The binder covers a mixed patch on dihydrofolate reductase from Myxococcota, where hydrophobic side chains from the target's helices and loops sit among lysines and arginines. The starting design is a helical minibinder of 86 residues. All structures and effects described here come from computation, and none has been checked by experiment.

Target sequence: MSEAPELHIVVAVANDLCIGKDGGLPWRVPEDMKHFKAVTIGHAVIMGRKTFESIGKPLALRTNIVVTSRAPETFPEGVVAVGSFLEALERARAADAAPRVIGGGEIYRAAMPLATHLHVTHIDTVVPGGDTYFPTIDPVRFRVRERRTGQSQGVEFVEYVTTR

Starting binder: MIEEIEKLLEKLRENLGSDEEEIEEAFKELRRLIKENKLSSKEYYALADEIAKIAAEFLKAHYPDIFDDIDEDDGALFFAFFAGSD

Predicted starting complex, target first:
């Protein structure tokens, strides 16, 4: 039996699933950046324009795909700019059997119905006045496969997989 | 380029061993200045490259036990997380 096509989401969330506030989440958690690299390197990474602009460069050893209505020539060389999430997914799957979605909020919402794996960093903090949120993780659809306590206080790395 | 941005970059380069909170506040101020100044795409991405290098050196100085192989991608991601992941 062939496996369903994979789609992995990679995200760090505070309590209540907050992923952003006033242009930034105070995530003073560099350990999460190490985890992010480990989960994304060698893969296609799909992101929205604002996320790419925040990073400011294509990530090495990854196929960088940006969902945007902006002209492709406004992005650095090597960036694949496409007009919709579904087009981004098609381009990603041409290069990668297991593409990664790395944000932001609109892109996460588009990816969630198709996701098979969620790599979630849970950061035990409260973000008063948060303005961007990760979608609710449906416990009927997803189960925890692995859980690892981080070295940083209040950090837990959790892999969810679809039950389908 | 805006003199304030260049002065802040130089301050960051010279003080990477300073208190972590002071350096983080400097990165937040840098982000604010970038938003207030309308940089062309070319100017922005050149600046982002310099920021990625500085942030990588900050990570090496402050988190050596977590990061064995810090590179400029790690620096870029560090700076991006200060602006939020959206």
């Amino acid at each position: 039996m062939s496996e369903a096509p994979e789609l992995h989401i990679v995200v760090a969330v505070a309590n209540d699933l907050c992923i952003g506030k006033d242009g930034g989440l105070p995530w003073r958690v560099p350990e999460d950046m190490k985890h992010f690299k480990a989960v994304t390197i060698g893969h296609a990474v799909i992101m929205g324009r604002k996320t790419f602009e925040s990073i400011g460069k294509p990530l090495a050893l990854r196929t960088n795909i940006v969902v945007t209505s902006r002209a492709p020539e406004t992005f650095p060389e090597g960036v694949v700019a496409v007009g919709s999430f579904l087009e981004a997914l098609e381009r990603a799957r041409a290069a990668d059997a297991a593409p990664r979605v790395i944000g932001g909020g609109e892109i996460y919402r588009a990816a969630m119905p198709l996701a098979t794996h969620l790599h979630v960093t849970h950061i035990d903090t409260v973000v008063p006045g948060g303005d961007t949120y990760f979608p609710t993780i449906d416990p009927v659809r997803f189960r925890v496969r692995e859980r690892r306590t981080g070295q940083s206080q209040g950090v837990e790395f959790v892999e969810y997989v679809t039950t389908r | 380029m805006i003199e304030e941005i260049e002065k802040l970059l130089e301050k960051l380069r010279e003080n990477l061993g300073s208190d972590e909170e002071e350096i983080e506040e400097a990165f937040k101020e840098l982000r604010r200045l970038i938003k207030e100044n309308k940089l062309s795409s070319k100017e922005y991405y050149a600046l982002a490259d310099e920021i990625a290098k500085i942030a990588a050196e900050f990570l090496k100085a402050h988190y050596p036990d977590i990061f064995d192989d810090i590179d400029e991608d790690d620096g870029a991601l560090f700076f991006a997380f200060f602006a939020g992941s959206d």

The binder's fourth helix lays L77, F78 and F81 on a hydrophobic stretch formed by target M33, F36, I55 and L59, while nearby aspartates pair with target K37, K57 and R62. Its third helix rests on the area around target G56. Each step applies one or more swaps to the parent sequence, meaning the best binder so far, and is judged against it.

In the first step, Y45F/D71E/A76L/D86L renders the binder less sticky toward the target in the model. The first three swaps keep their old partners, and L86 gains contacts with target G23 and S54. Binder D73, however, loses its hold on target K57 and L59, with D49 now pairing with K57. That rearrangement may be the cost, but no single swap can be blamed.

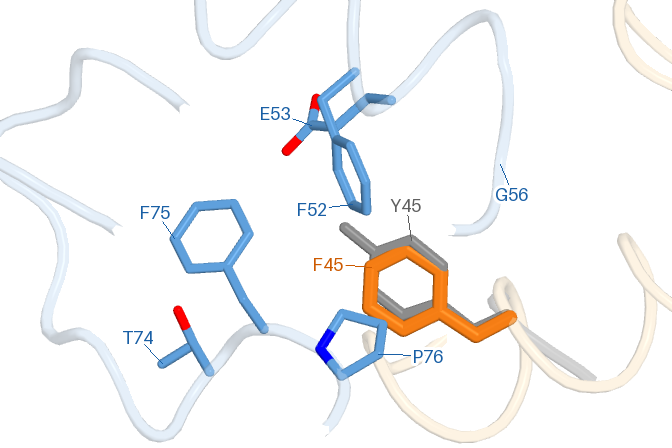
Y45F beside target F52, G56 and P76, with the old side chain in gray, the new one in orange and target residues in blue. The close-ups each come from a single predicted structure, whose polar contacts are dashed; some don't hold up in repeat predictions, and the text doesn't count them.

Variant S41L/Y44K/Y63V/F82E shows a large loss in predicted affinity. In the parent sequence, Y44 hydrogen-bonds to the backbone of target E53, Y63 lies on target P30 and F82 on target W27. The variant has no reliable placement, so its contacts are unknown. Removing several aromatic rings together is a plausible cause.

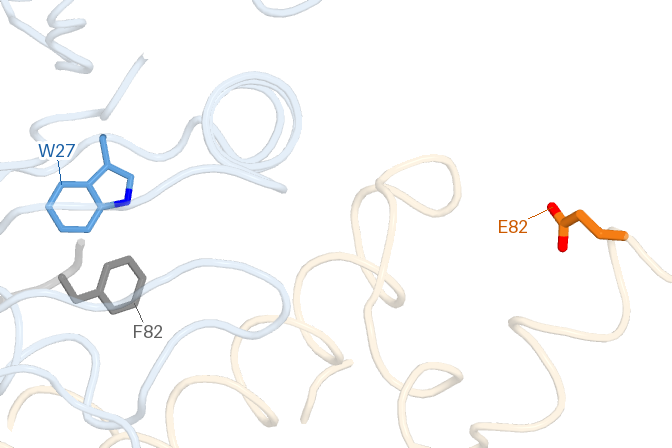
F82E near target W27, with the variant overlaid on the earlier design's pose.

With Y63H, the modelled interaction is essentially undisturbed. Histidine leaves target P30 and only grazes target R28, while binder Y45 picks up target F75. The tyrosine's contact with the proline looks dispensable.

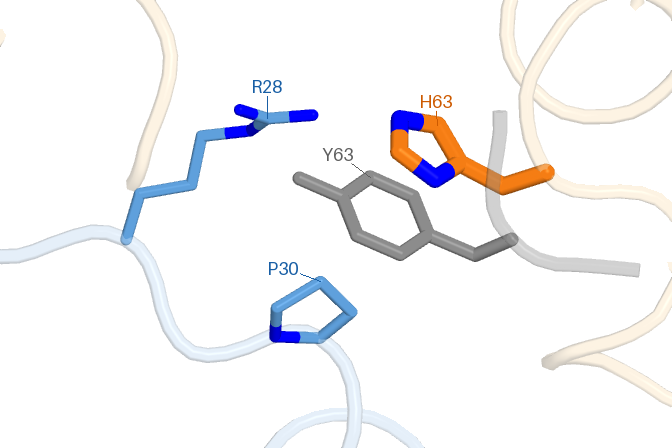
Y63H with target R28 and P30.

L9M/S41P/H62R/F82L is predicted to leave the binder about as sticky as before. Positions 9 and 62 have no lasting contact with the target, and 41 brushes target T74 either way. Position 82 trades target W27 for R28, so an aromatic ring there does not seem essential.

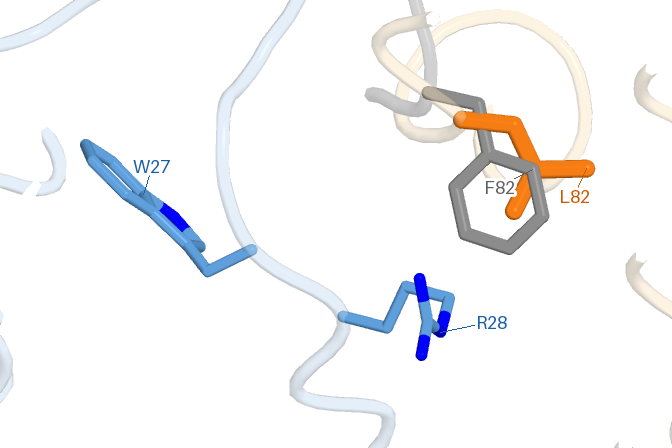
F82L with target W27 and R28.

For Y45L/D74Y/A76V/D86K, the prediction is a loss in affinity. L45 keeps target P76 but lets go of F52 and G56. Y74 replaces a salt bridge to target K37 with simple packing, V76 loses target I55, and K86 settles against target K50, T51 and G104. Binder Y44 also loses its hydrogen bond to target E53. Any of these changes could contribute.

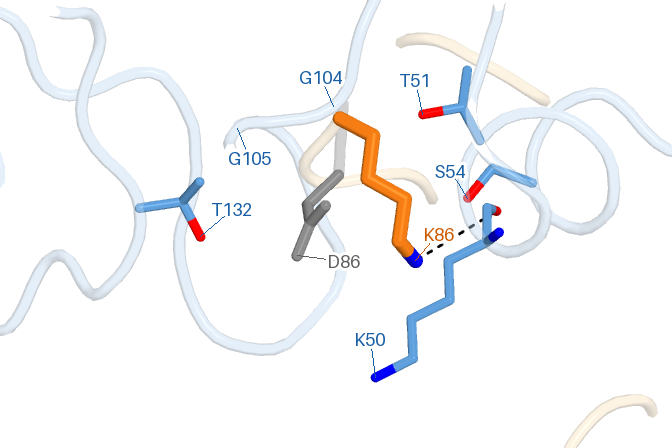
D86K among target K50, T51, S54, G104, G105 and T132.

Under F67V, the computed interaction holds about steady. The smaller valine keeps target P30 but gives up M33 and K34. Binder L77 takes up contact with M33 and binder D68 forms a salt bridge with K34, which may make up the difference.

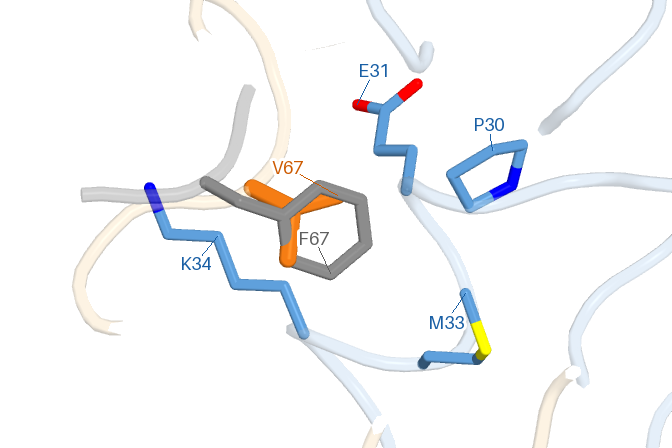
F67V with target P30, E31, M33 and K34.

A80G makes the modelled binder no more or less sticky. Without its methyl group, position 80 leaves target I55 and hardly reaches S54. The backbone of binder F78 and F79 gains hydrogen bonds to target R28, although binder R31 brings a like charge near that arginine. These effects may cancel.

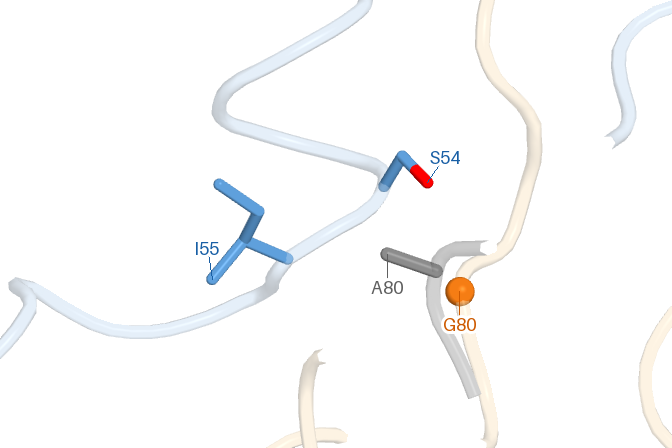
A80G beside target S54 and I55.

Variant I66E brings no real change in predicted affinity. This loop position loses its backbone hydrogen bond to target K34, and the glutamate makes only glancing contact. Binder D68 again pairs with K34, suggesting that the loop has more than one way to engage it.

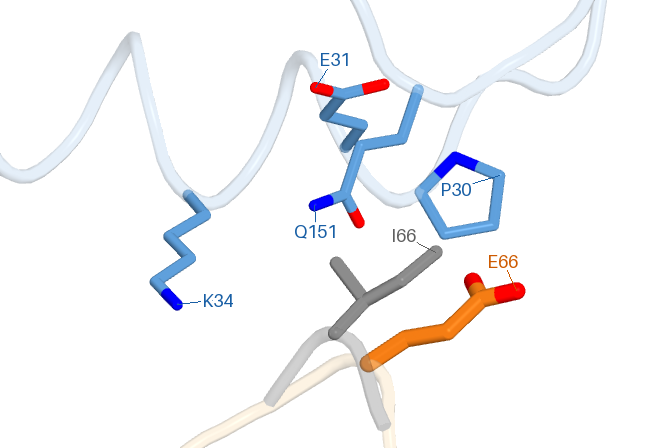
I66E near target P30, E31, K34 and Q151.

Due to F81A, the predicted interaction is greatly reinforced. The phenylalanine lay on target M33, whereas the alanine sits against target L25. One reading is that the rigid ring keeps the fourth helix from seating well, though the contacts alone do not explain so large an effect. The gain comes even with binder K28 approaching the like charge of target R28. This variant becomes the parent sequence.

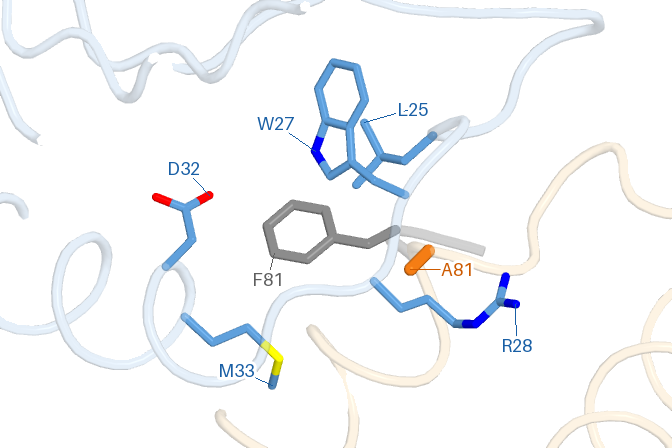
F81A with target L25, W27, R28, D32 and M33.

Y44R/Y45E/I66T/A80F renders the binder far less sticky in the prediction. No dependable pose emerges, so only the old contacts offer clues. The tyrosines that covered target F52, E53, G56 and P76 become charged, and a bulky ring replaces an alanine lying against target S54 and I55. Lost packing and crowding are both plausible, and I66T is not tested separately.

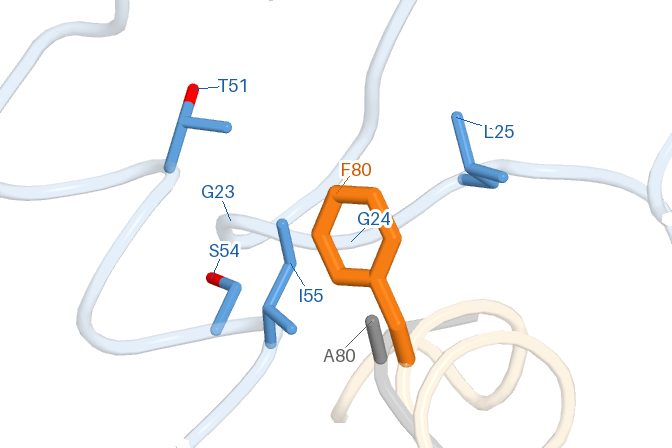
A80F with target G23, G24, L25, T51, S54 and I55.

Variant A48M yields a gain in computed affinity. Both residues rest on target G56. Glycine has no side chain, so the longer, flexible methionine may cover the exposed backbone more fully. Binder Y44 stops packing against target E53 but keeps its hydrogen bond. A48M joins F81A in the parent sequence.

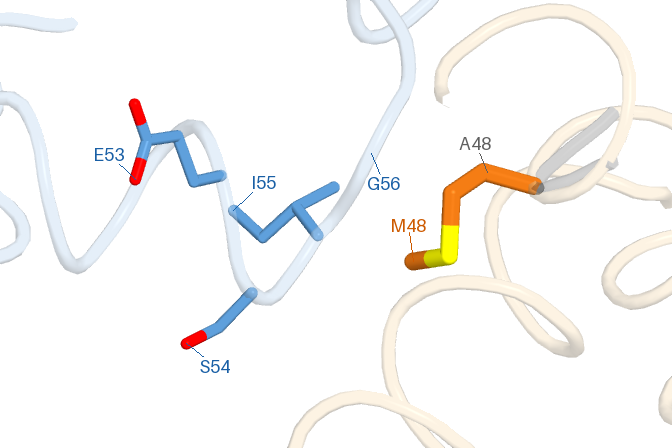
A48M over target E53, S54, I55 and G56.

With S85P, the predicted interaction is largely unaffected. Serine only skims target R28, and proline lies against target D22 instead. This contact near the binder's end seems to add little, and the swap is dropped.

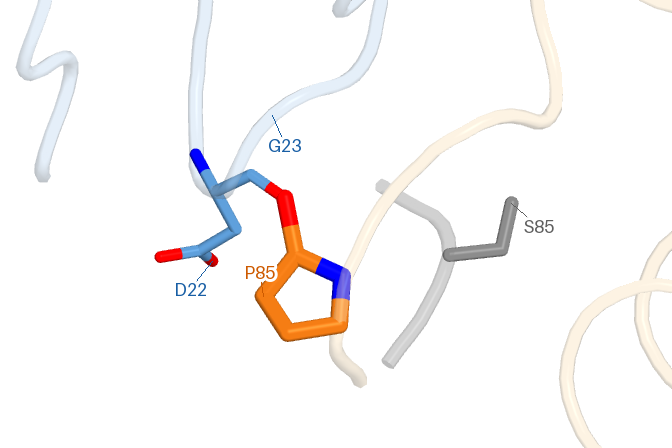
S85P near target D22 and G23, with the old binder overlaid on the new pose.

A81M is expected to leave the binder roughly as sticky as its parent. Methionine keeps target L25 and also reaches R28 and M33, while binder F78 loses R28. Since a long side chain is tolerated, the earlier trouble with phenylalanine probably lies in its shape or rigidity more than its length. Alanine stays.

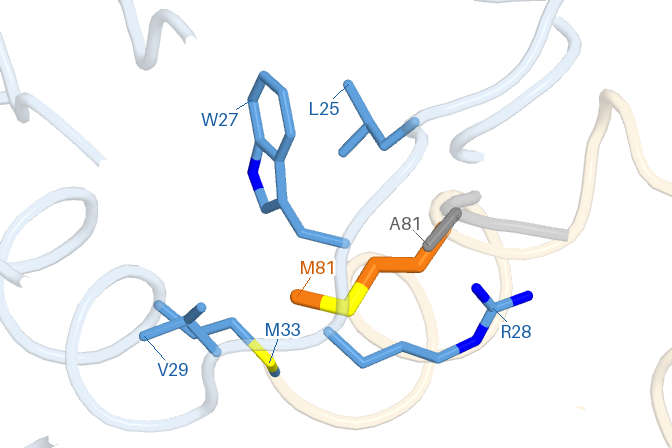
A81M with target L25, W27, R28, V29 and M33.

Variant F58I/D71T/F78Y/F82L gives a gain in predicted affinity. Position 58 makes no regular target contact, and T71 gives up a salt bridge to target K37. Y78 stays on target M33 but leaves R28, and L82 also eases away from that arginine. Elsewhere, binder R31 meets target S54, F67 shifts from target P30 to K37, and D49 replaces D73 in pairing with target K57. That last exchange also appeared in the first step, so it is unlikely to explain the gain alone. The credit belongs to the group, and all four swaps are carried forward.

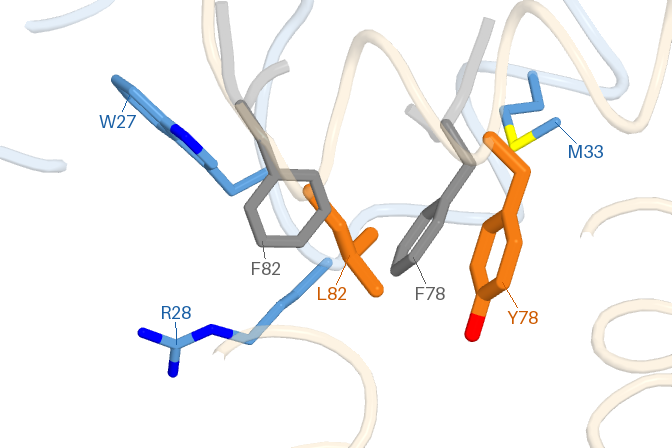
F78Y and F82L with target W27, R28 and M33.

Applied to this new parent sequence, S85P again leaves the modelled interaction about the same. Serine's hydrogen bond to the backbone of target K21 gives way to packing on target K21, D22 and G24, and binder E20 pairs with target R28. The trade appears even, so serine stays.

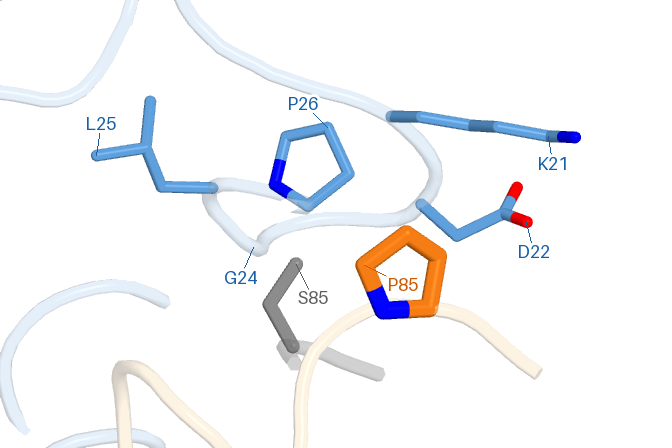
S85P with target K21, D22, G24, L25 and P26, with the old binder overlaid on the new pose.

The best design overall is A48M/F58I/D71T/F78Y/F81A/F82L. It has a confidently modelled interface and is predicted to bind far better than the start.

Final binder: MIEEIEKLLEKLRENLGSDEEEIEEAFKELRRLIKENKLSSKEYYALMDEIAKIAAEILKAHYPDIFDDITEDDGALYFAALAGSD

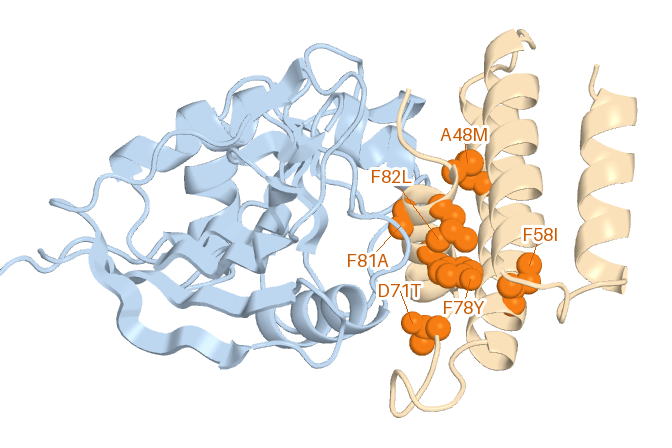
The whole final complex, with the target in pale blue, the binder in pale orange and side chains that differ from the start as orange spheres.

For this target, the predictions favor hydrophobic packing bordered by acidic side chains. In the best model, binder L77 meets target F36, I55 and L59, Y78 covers target M33, and alanines at 76 and 80 lie against target I55. Around them, binder D49 and E72 pair with target K57, D73 with R62, D74 with K37 and E24 with R28. The clearest individual preferences are alanine or methionine over phenylalanine at binder position 81, and methionine over alanine at 48, facing target G56. Binder positions 63, 66, 67 and 85 each tolerate the swap tried alone there.

The predictions also favor keeping binder Y44 and Y45 over target F52, E53, G56 and P76. Every variant that replaces either does worse, although always alongside other swaps. With the same caveat, they argue against charges at 44, 45 or 82, a bulky ring at 80, and giving up the aspartate at 74.